# A minibinder on the helical face of a Thermoactinomyces SpoOB domain

The binder covered a long, helical surface on the SpoOB alpha-helical domain-containing protein from Thermoactinomyces. Leucines, methionines and aromatic side chains lined this surface, interspersed with charged residues, and the 72-residue minibinder laid two helices along it. All structures and changes in binding described here were predicted by computation, and none was measured.

Target sequence: MKRGFMLSKPFVPLMLVMTGWLVHPFGKSGDVFFFLASWCALLGGIFYWQRQNEIREAGRIKKMLSDLRHEWMNHIQVLMGYLMMKKEEAMKDYFNRLVKQAQNERIISNLSYAPLAVALLDIRHRLKEWELSLDVSDQFRFESVEEEKKFLKIWQQLMTMIENRQQQTDAYTGVSFSLEKEENQVRVGVRSNEASLCSGKWLPLLEERLKTVEPSIAIQNLENAFVLTYQLKPNGLGR

Starting binder: SRHKRLLLESVKQLLELKVDAGTRYVRARLAARSDGSPRSERLSERLTAEATEVVKADAADMRGIIERIANS

The two are predicted to dock like this:
Amino acid sequence: MKRGFMLSKPFVPLMLVMTGWLVHPFGKSGDVFFFLASWCALLGGIFYWQRQNEIREAGRIKKMLSDLRHEWMNHIQVLMGYLMMKKEEAMKDYFNRLVKQAQNERIISNLSYAPLAVALLDIRHRLKEWELSLDVSDQFRFESVEEEKKFLKIWQQLMTMIENRQQQTDAYTGVSFSLEKEENQVRVGVRSNEASLCSGKWLPLLEERLKTVEPSIAIQNLENAFVLTYQLKPNGLGR
Amino acid sequence: SRHKRLLLESVKQLLELKVDAGTRYVRARLAARSDGSPRSERLSERLTAEATEVVKADAADMRGIIERIANS
């Protein structure tokens, strides 16, 4: 309620000026006055609204940087802990995972379609109750923004259905995603220690829903995993 | 001393990767919200530059922590 009023607040002076114009017309001089006052109120409202939007964007960036700083500090503290406990193999394994994670994030960040890059980078926040890993092939690149937009549509449908499954799993469920792209085929692998995520009636429903976006979608069920594939170019016109 | 040197080299590599990834992530997020207008592009570039300086400052802080550990 108050939020809707706050969004209209910059234009309250414009509303008052226009209301006054309707009630007390004063000939040509009055009409000129109200015309000019309306333009000033409109421009003032637009300027204020634009400034408030800029402040909000700066706030979002500040929060994002704070989250990044906390993530870095946590990783350093874990590495320092392993070093102090003289657990060199655990430290090496943790470091190697962090390096791989950063390399995967770099590959994703270089994608041309920014909404896709954001969607892939936000997976940990979207599926925060799982222990996640994301593995991205070095060759995960698209030749056009249109290919990236299609992948994003498919990815969002997959994430929506997986989120619905998340509420029905143990708190320590591990899920691994793999993203691969060949010249004409995209492959998304999903692996979990929770077998119900990789089997059951929801996979045929997922496949049916995804085929409305891309008819070449195929889901192959494996032990504790499934693989989603589709073609980037039509294989020719079939029936 | 070998353990400390390995830690320093490992964390330097991680910091370079995280700075690069963090800067690219901020750029992608701002680009995703941009409507393509000149005003929106100028705001995005301004905020990216400010974010890059913050990321560099955070990396310098973490380098200081690592160097203290290496010298202890």
């Amino acid at each position: 309620m108050k939020r809707g009023f706050m969004l209209s607040k910059p234009f309250v002076p414009l509303m008052l000026v226009m209301t006054g114009w309707l009630v007390h017309p004063f000939g040509k001089s009055g009409d000129v006055f109200f015309f000019l006052a309306s333009w000033c109120a409109l421009l003032g409202g637009i300027f204020y609204w634009q400034r408030q939007n800029e402040i909000r964007e700066a706030g979002r960036i500040k929060k994002m940087l704070s989250d990044l700083r906390h993530e870095w500090m946590n990783h350093i503290q874990v590495l320092m802990g392993y070093l102090m406990m003289k657990k060199e193999e655990a430290m090496k394994d943790y470091f190697n995972r962090l390096v791989k994670q950063a390399q995967n994030e770099r590959i994703i960040s270089n994608l041309s379609y920014a909404p896709l890059a954001v969607a892939l980078l936000d997976i940990r926040h979207r599926l925060k109750e799982w222990e996640l890993s994301l593995d991205v092939s070095d060759q995960f690149r698209f030749e056009s923004v249109e290919e990236e937009k299609k992948f994003l549509k498919i990815w969002q449908q997959l994430m929506t259905m997986i989120e619905n499954r998340q509420q029905q799993t143990d708190a320590y469920t591990g899920v691994s995603f793999s993203l691969e792209k060949e010249e004409n085929q995209v492959r998304v692998g999903v692996r979990s220690n929770e077998a119900s995520l990789c089997s059951g009636k929801w996979l045929p429903l997922l496949e049916e829903r995804l085929k409305t976006v891309e008819p070449s979608i195929a889901i192959q069920n494996l032990e504790n995993a499934f693989v989603l594939t589709y073609q980037l170019k039509p294989n020719g016109l079939g029936r | 001393s070998r353990h400390k040197r390995l830690l320093l080299e490992s964390v330097k590599q991680l910091l370079e990767l995280k700075v690069d990834a963090g800067t690219r992530y901020v750029r992608a997020r701002l680009a995703a919200r941009s409507d393509g207008s000149p005003r929106s592009e100028r705001l995005s570039e301004r905020l990216t530059a400010e974010a890059t300086e913050v990321v560099k400052a955070d990396a310098a802080d973490m380098r200081g922590i690592i160097e203290r550990i290496a010298n202890s």

Each variant was compared with the parent sequence, meaning the best design up to that point. Swap positions always refer to the binder.

## The first helix, from target E88 past W72

The first variant combined H to Q at position 3 with K to F at position 18. H3 had hydrogen-bonded to target E88, while K18 had rested against target W72 and formed salt bridges with E71 and E105. The calculation had no clear preference, so the parent sequence stayed. Q3 only grazed E88, and F18 lay against target L68 and W72. New hydrophobic contact may have offset the lost polar interactions.

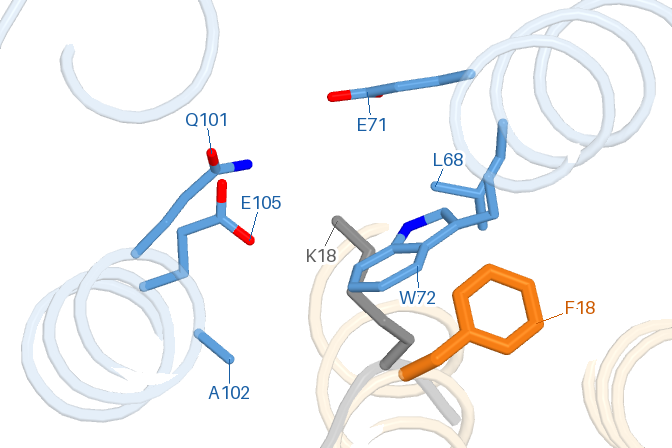
K to F at position 18, with the old side chain gray, the new one orange, and target residues including L68, E71, W72 and E105 blue. In every panel, a dashed line is a polar contact in that particular model; only those that persist from model to model count as bonds in the text.

H to Q at position 3 was then tried alone, again replacing the hydrogen-bond partner of target E88. It was neither favored nor disfavored and was not kept. The glutamine scarcely reached E88, suggesting that this bond contributed little.

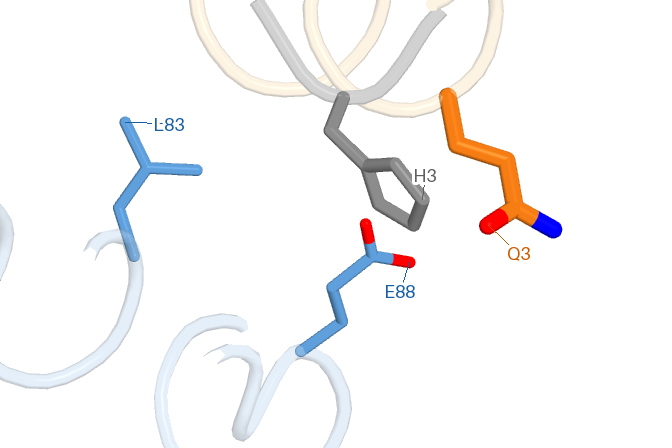
H to Q at position 3, beside target L83 and E88.

Next, K to F at position 18 came with A to L at position 21. K18 had contacted target E71, W72 and E105, whereas A21 had only brushed target A102, E105, R106 and S109. The calculation favored the pair, and both swaps entered the parent sequence. F18 met target L68, R69 and W72, and L21 reached W72, A102 and E105. Since the earlier F18 variant had been neutral, leucine probably helped by filling spare room, though it may have needed the phenylalanine beside it.

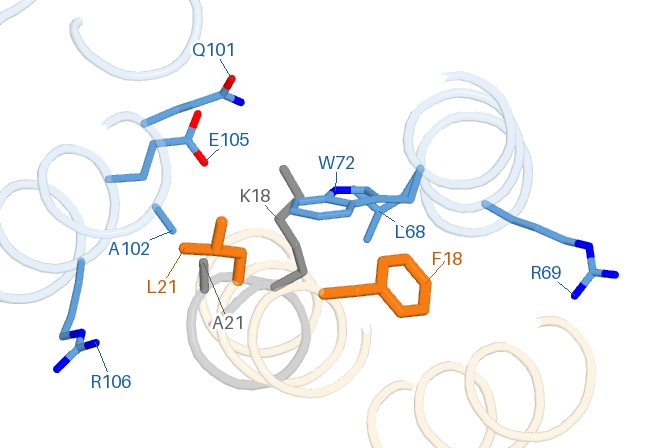
K to F at position 18 and A to L at position 21, near target L68, R69, W72, A102 and E105.

G to M at position 22 replaced a glycine in faint contact with target L68. This swap was disfavored and dropped. The binder could not be placed with confidence, leaving no contacts to interpret, but there may have been too little room for a long side chain.

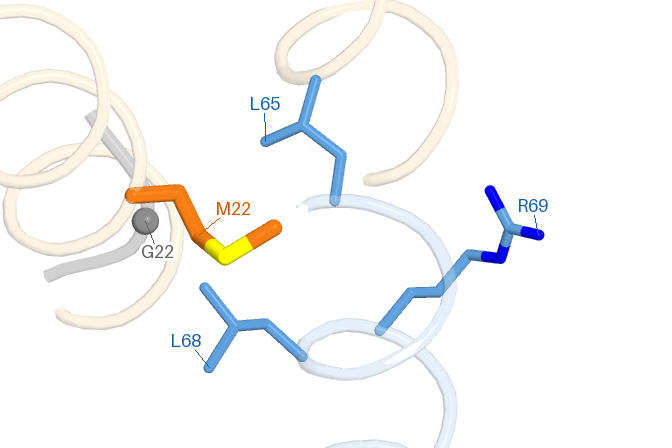
G to M at position 22, with target L65, L68 and R69.

Another variant joined Q to S at position 13 with V to L at position 26. Q13 had leaned on target F95, and V26 had lightly touched target I61 and L65. The calculation strongly disfavored the combination. No reliable bound arrangement emerged, and the loss could not be assigned to either swap.

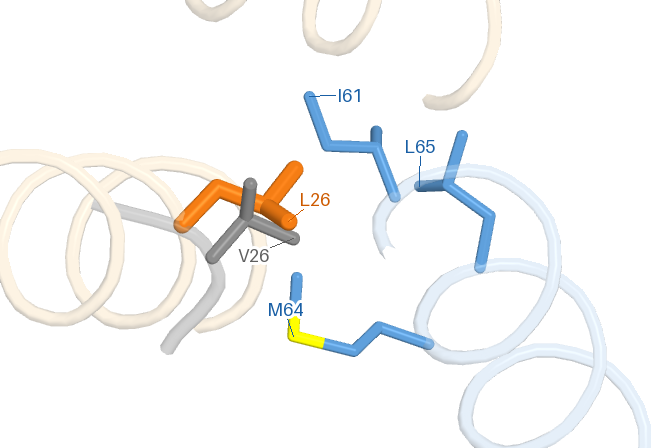
V to L at position 26, with target I61, M64 and L65.

## The second helix, along target M80, R69 and L65

I to F at position 69 changed a residue that had sat against target M80. The swap was favored and carried forward. F69 retained M80 and extended to target L83 and M84, so the larger ring plausibly covered more of this nonpolar patch.

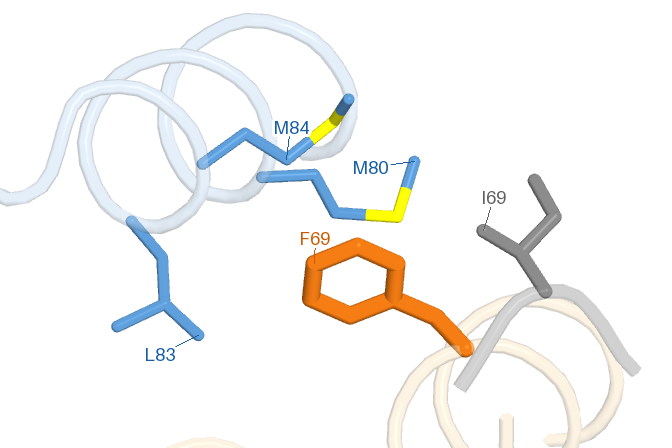
I to F at position 69, facing target M80, L83 and M84.

V to W at position 54 enlarged a side chain in contact with target L65. The calculation disfavored it, and valine remained. W54 touched both K62 and L65 of the target, but binder A51 lost L65 and binder M62 lost target W72. The bulky ring may have disturbed the seating of the helix.

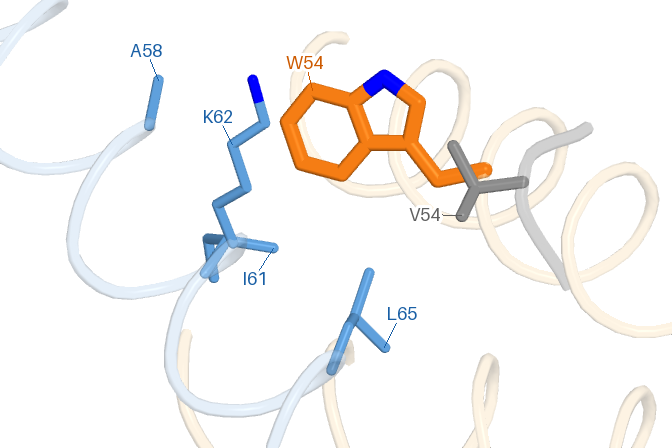
V to W at position 54, among target A58, I61, K62 and L65.

D to E at position 58 lengthened an acidic residue lying against target R69. This variant was strongly disfavored. E58 still met R69, but farther along the helix, binder A51, I65 and F69 lost contact with target L65, M80 and L83, respectively. With the charge unchanged, the extra length was the likely problem.

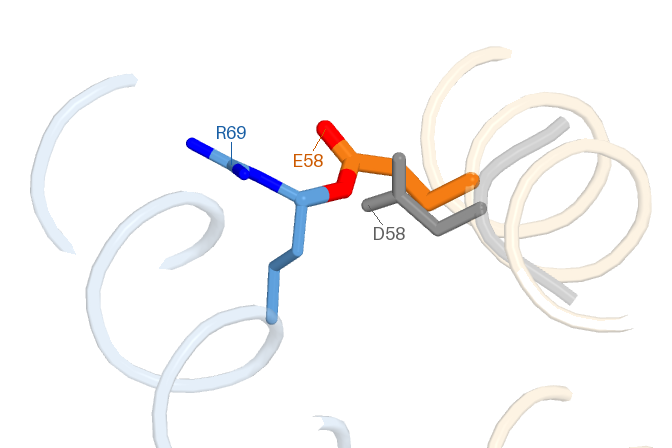
D to E at position 58, next to target R69.

V to L at position 55 replaced a valine that had hardly reached target L65. The calculation favored leucine, which joined the parent sequence. L55 settled against L65 with no other contacts changing, consistent with a slightly longer hydrophobic side chain closing a gap.

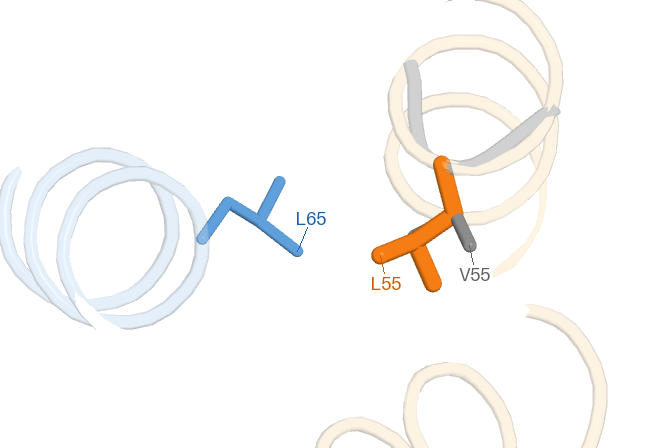
V to L at position 55, next to target L65.

## Target I61, the charged borders and the M80 patch

V to W at position 26 altered a residue that by then rested on target I61 and M64. It was heavily disfavored by the calculation. W26 added contact with target L65, but neighboring binder Y25 lost M64. Tryptophan probably crowded the site despite touching more of the target.

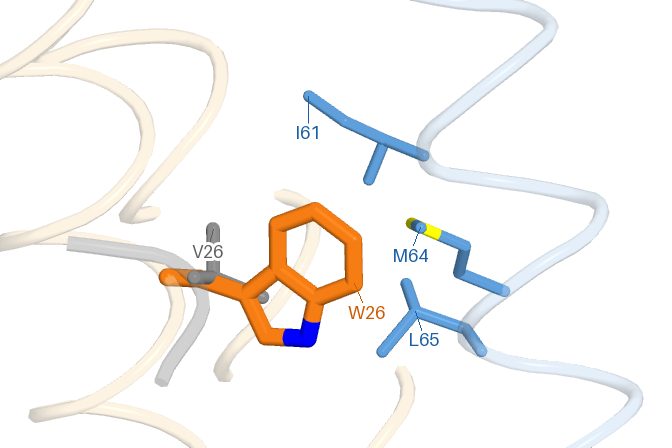
V to W at position 26, facing target I61, M64 and L65.

L to E at position 21 was paired with R to L at position 33. L21 had contacted target A102, E105 and R106, while R33 had formed a salt bridge with target E57 and lain against the like-charged R60. The calculation strongly disfavored this variant. E21 kept A102 but brought a negative charge close to E105, and L33 made almost no contact with E57. Repulsion, poorer packing and the missing salt bridge could each have contributed.

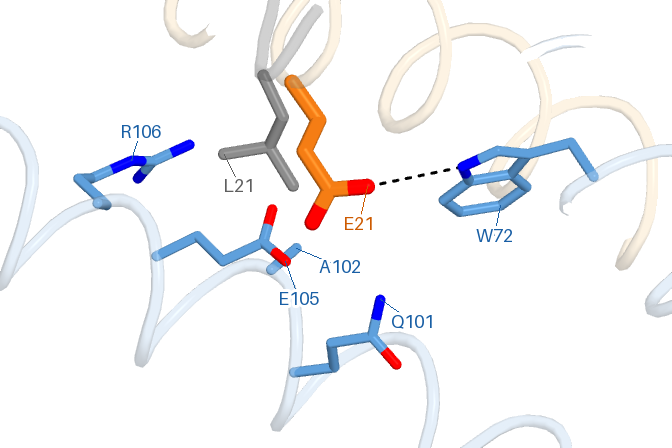
L to E at position 21, near target W72, A102, E105 and R106.

R to K at position 33 came with F to H at position 69. R33 had engaged target E57 and R60, and F69 had covered target M80, L83 and M84. The result was essentially a tie, and the parent sequence was retained. K33 lost the salt bridge while remaining near R60, and H69 touched only M80. Gains elsewhere, including a salt bridge from binder R2 to target E88, may have compensated, or a smaller ring may have sufficed at position 69.

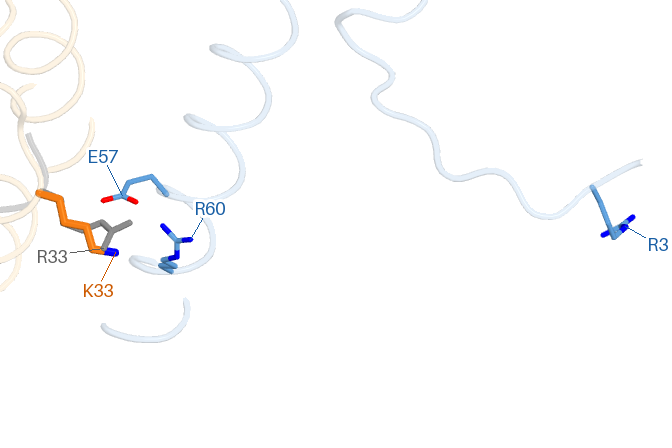
R to K at position 33, with target E57 and R60.

## The first helix, opposite target M91 and V118

L to F at position 7 replaced a leucine nestled against target L79 and L83. The calculation was indifferent, so leucine stayed. F7 kept both partners and added target M80 and M91, while binder I66 lost M80. The ring may have largely redistributed the packing.

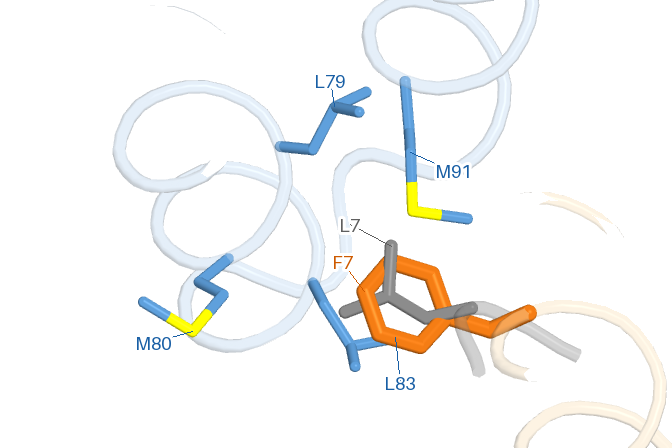
L to F at position 7, among target L79, M80, L83 and M91.

A to W at position 28 put a large ring where alanine had just skimmed target A114 and V118. It was disfavored by a wide margin. W28 reached target S109 and L121, but binder R24 lost its hydrogen bond to target N110, and binder A32 left A114. The ring probably wedged this stretch away from the target.

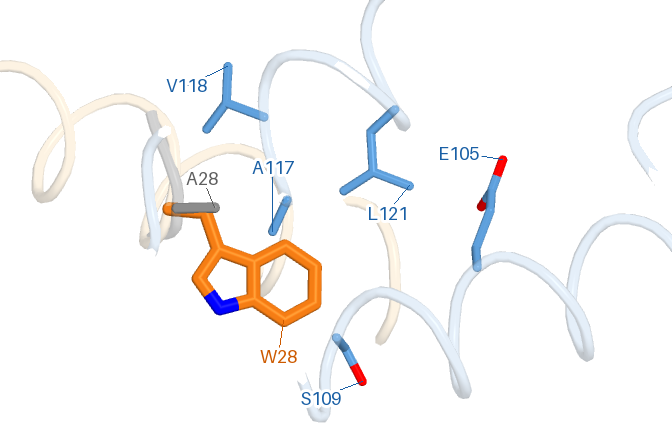
A to W at position 28, near target S109, V118 and L121.

S to M at position 10 exchanged a small polar residue that had touched target F95. The calculation favored this swap, and it was kept. M10 spanned target M91, K92 and F95, and binder L17 and L21 gained contact with target W72. A flexible, nonpolar side chain seemed to suit this largely hydrophobic patch.

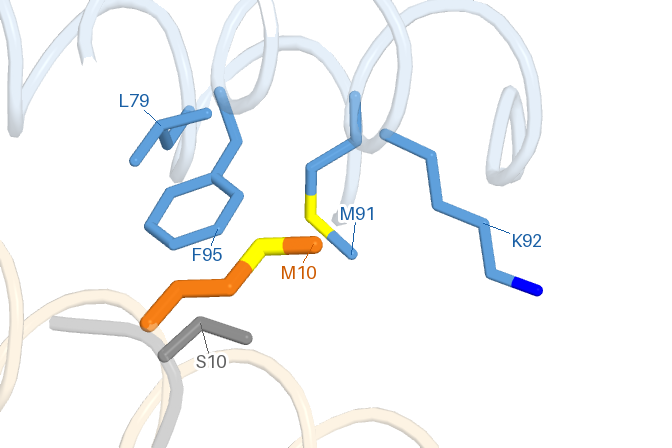
S to M at position 10, with target L79, M91, K92 and F95.

R to V at position 29 was combined with L to G at position 30. R29 had lain across target M64 and V118 and formed a salt bridge with D122, while L30 had touched target I61. Neither favored nor disfavored, the pair was not carried forward. V29 preserved the nonpolar contacts without the salt bridge, and G30 had no consistent partner. The contacts did not explain why these losses cost so little.

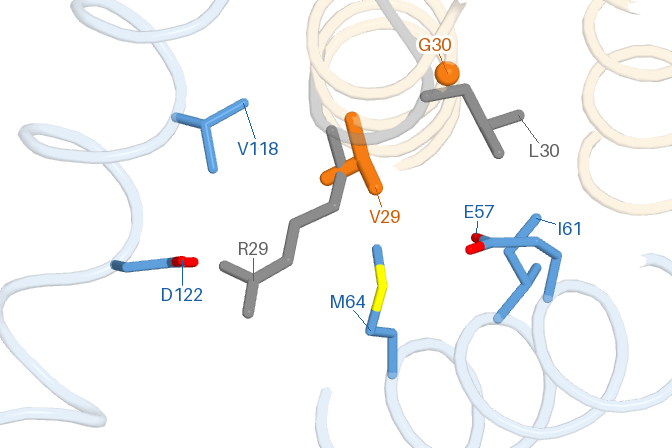
R to V at position 29 and L to G at position 30, near target I61, M64, V118 and D122.

## The interface as a whole

The best design carried M10, F18, L21, L55 and F69. The calculation strongly favored it over the starting binder, and its interface was predicted with confidence.

Final binder: SRHKRLLLEMVKQLLELFVDLGTRYVRARLAARSDGSPRSERLSERLTAEATEVLKADAADMRGIIERFANS

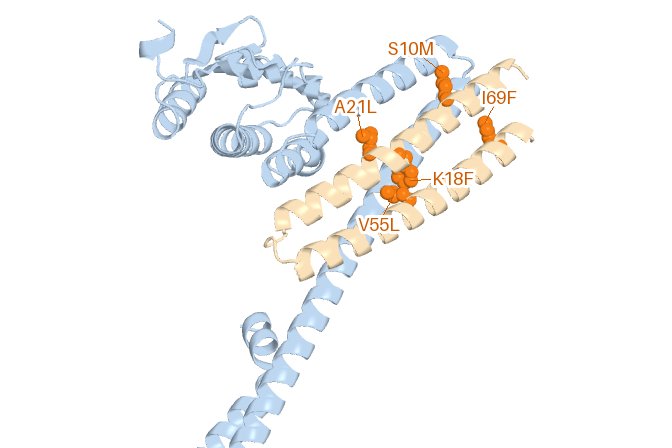
The final complex, with the target pale blue, the binder pale orange, and side chains that differ from the start as orange spheres.

The predictions favored a binder with a long hydrophobic face fitted closely to the target. On the first helix, this meant methionine at position 10 against target M91 and F95, with binder L14, L17 and the F18 and L21 pair gathered around target W72. On the second, it meant leucine at position 55 against target L65, an aromatic ring at position 69 by target M80, and the short acid D58 facing target R69. The polar contacts of binder positions 3, 29 and 33 appeared more negotiable, since each was lost in a variant that tied with its parent sequence.

Added size was favored only where there seemed to be room for it. The predictions argued against methionine at position 22, tryptophan at positions 26, 28 and 54, and glutamate at position 58, preferring the smaller residue in each case. Less certainly, because it was tried only in a pair, they also argued against an acid at position 21 beside target E105.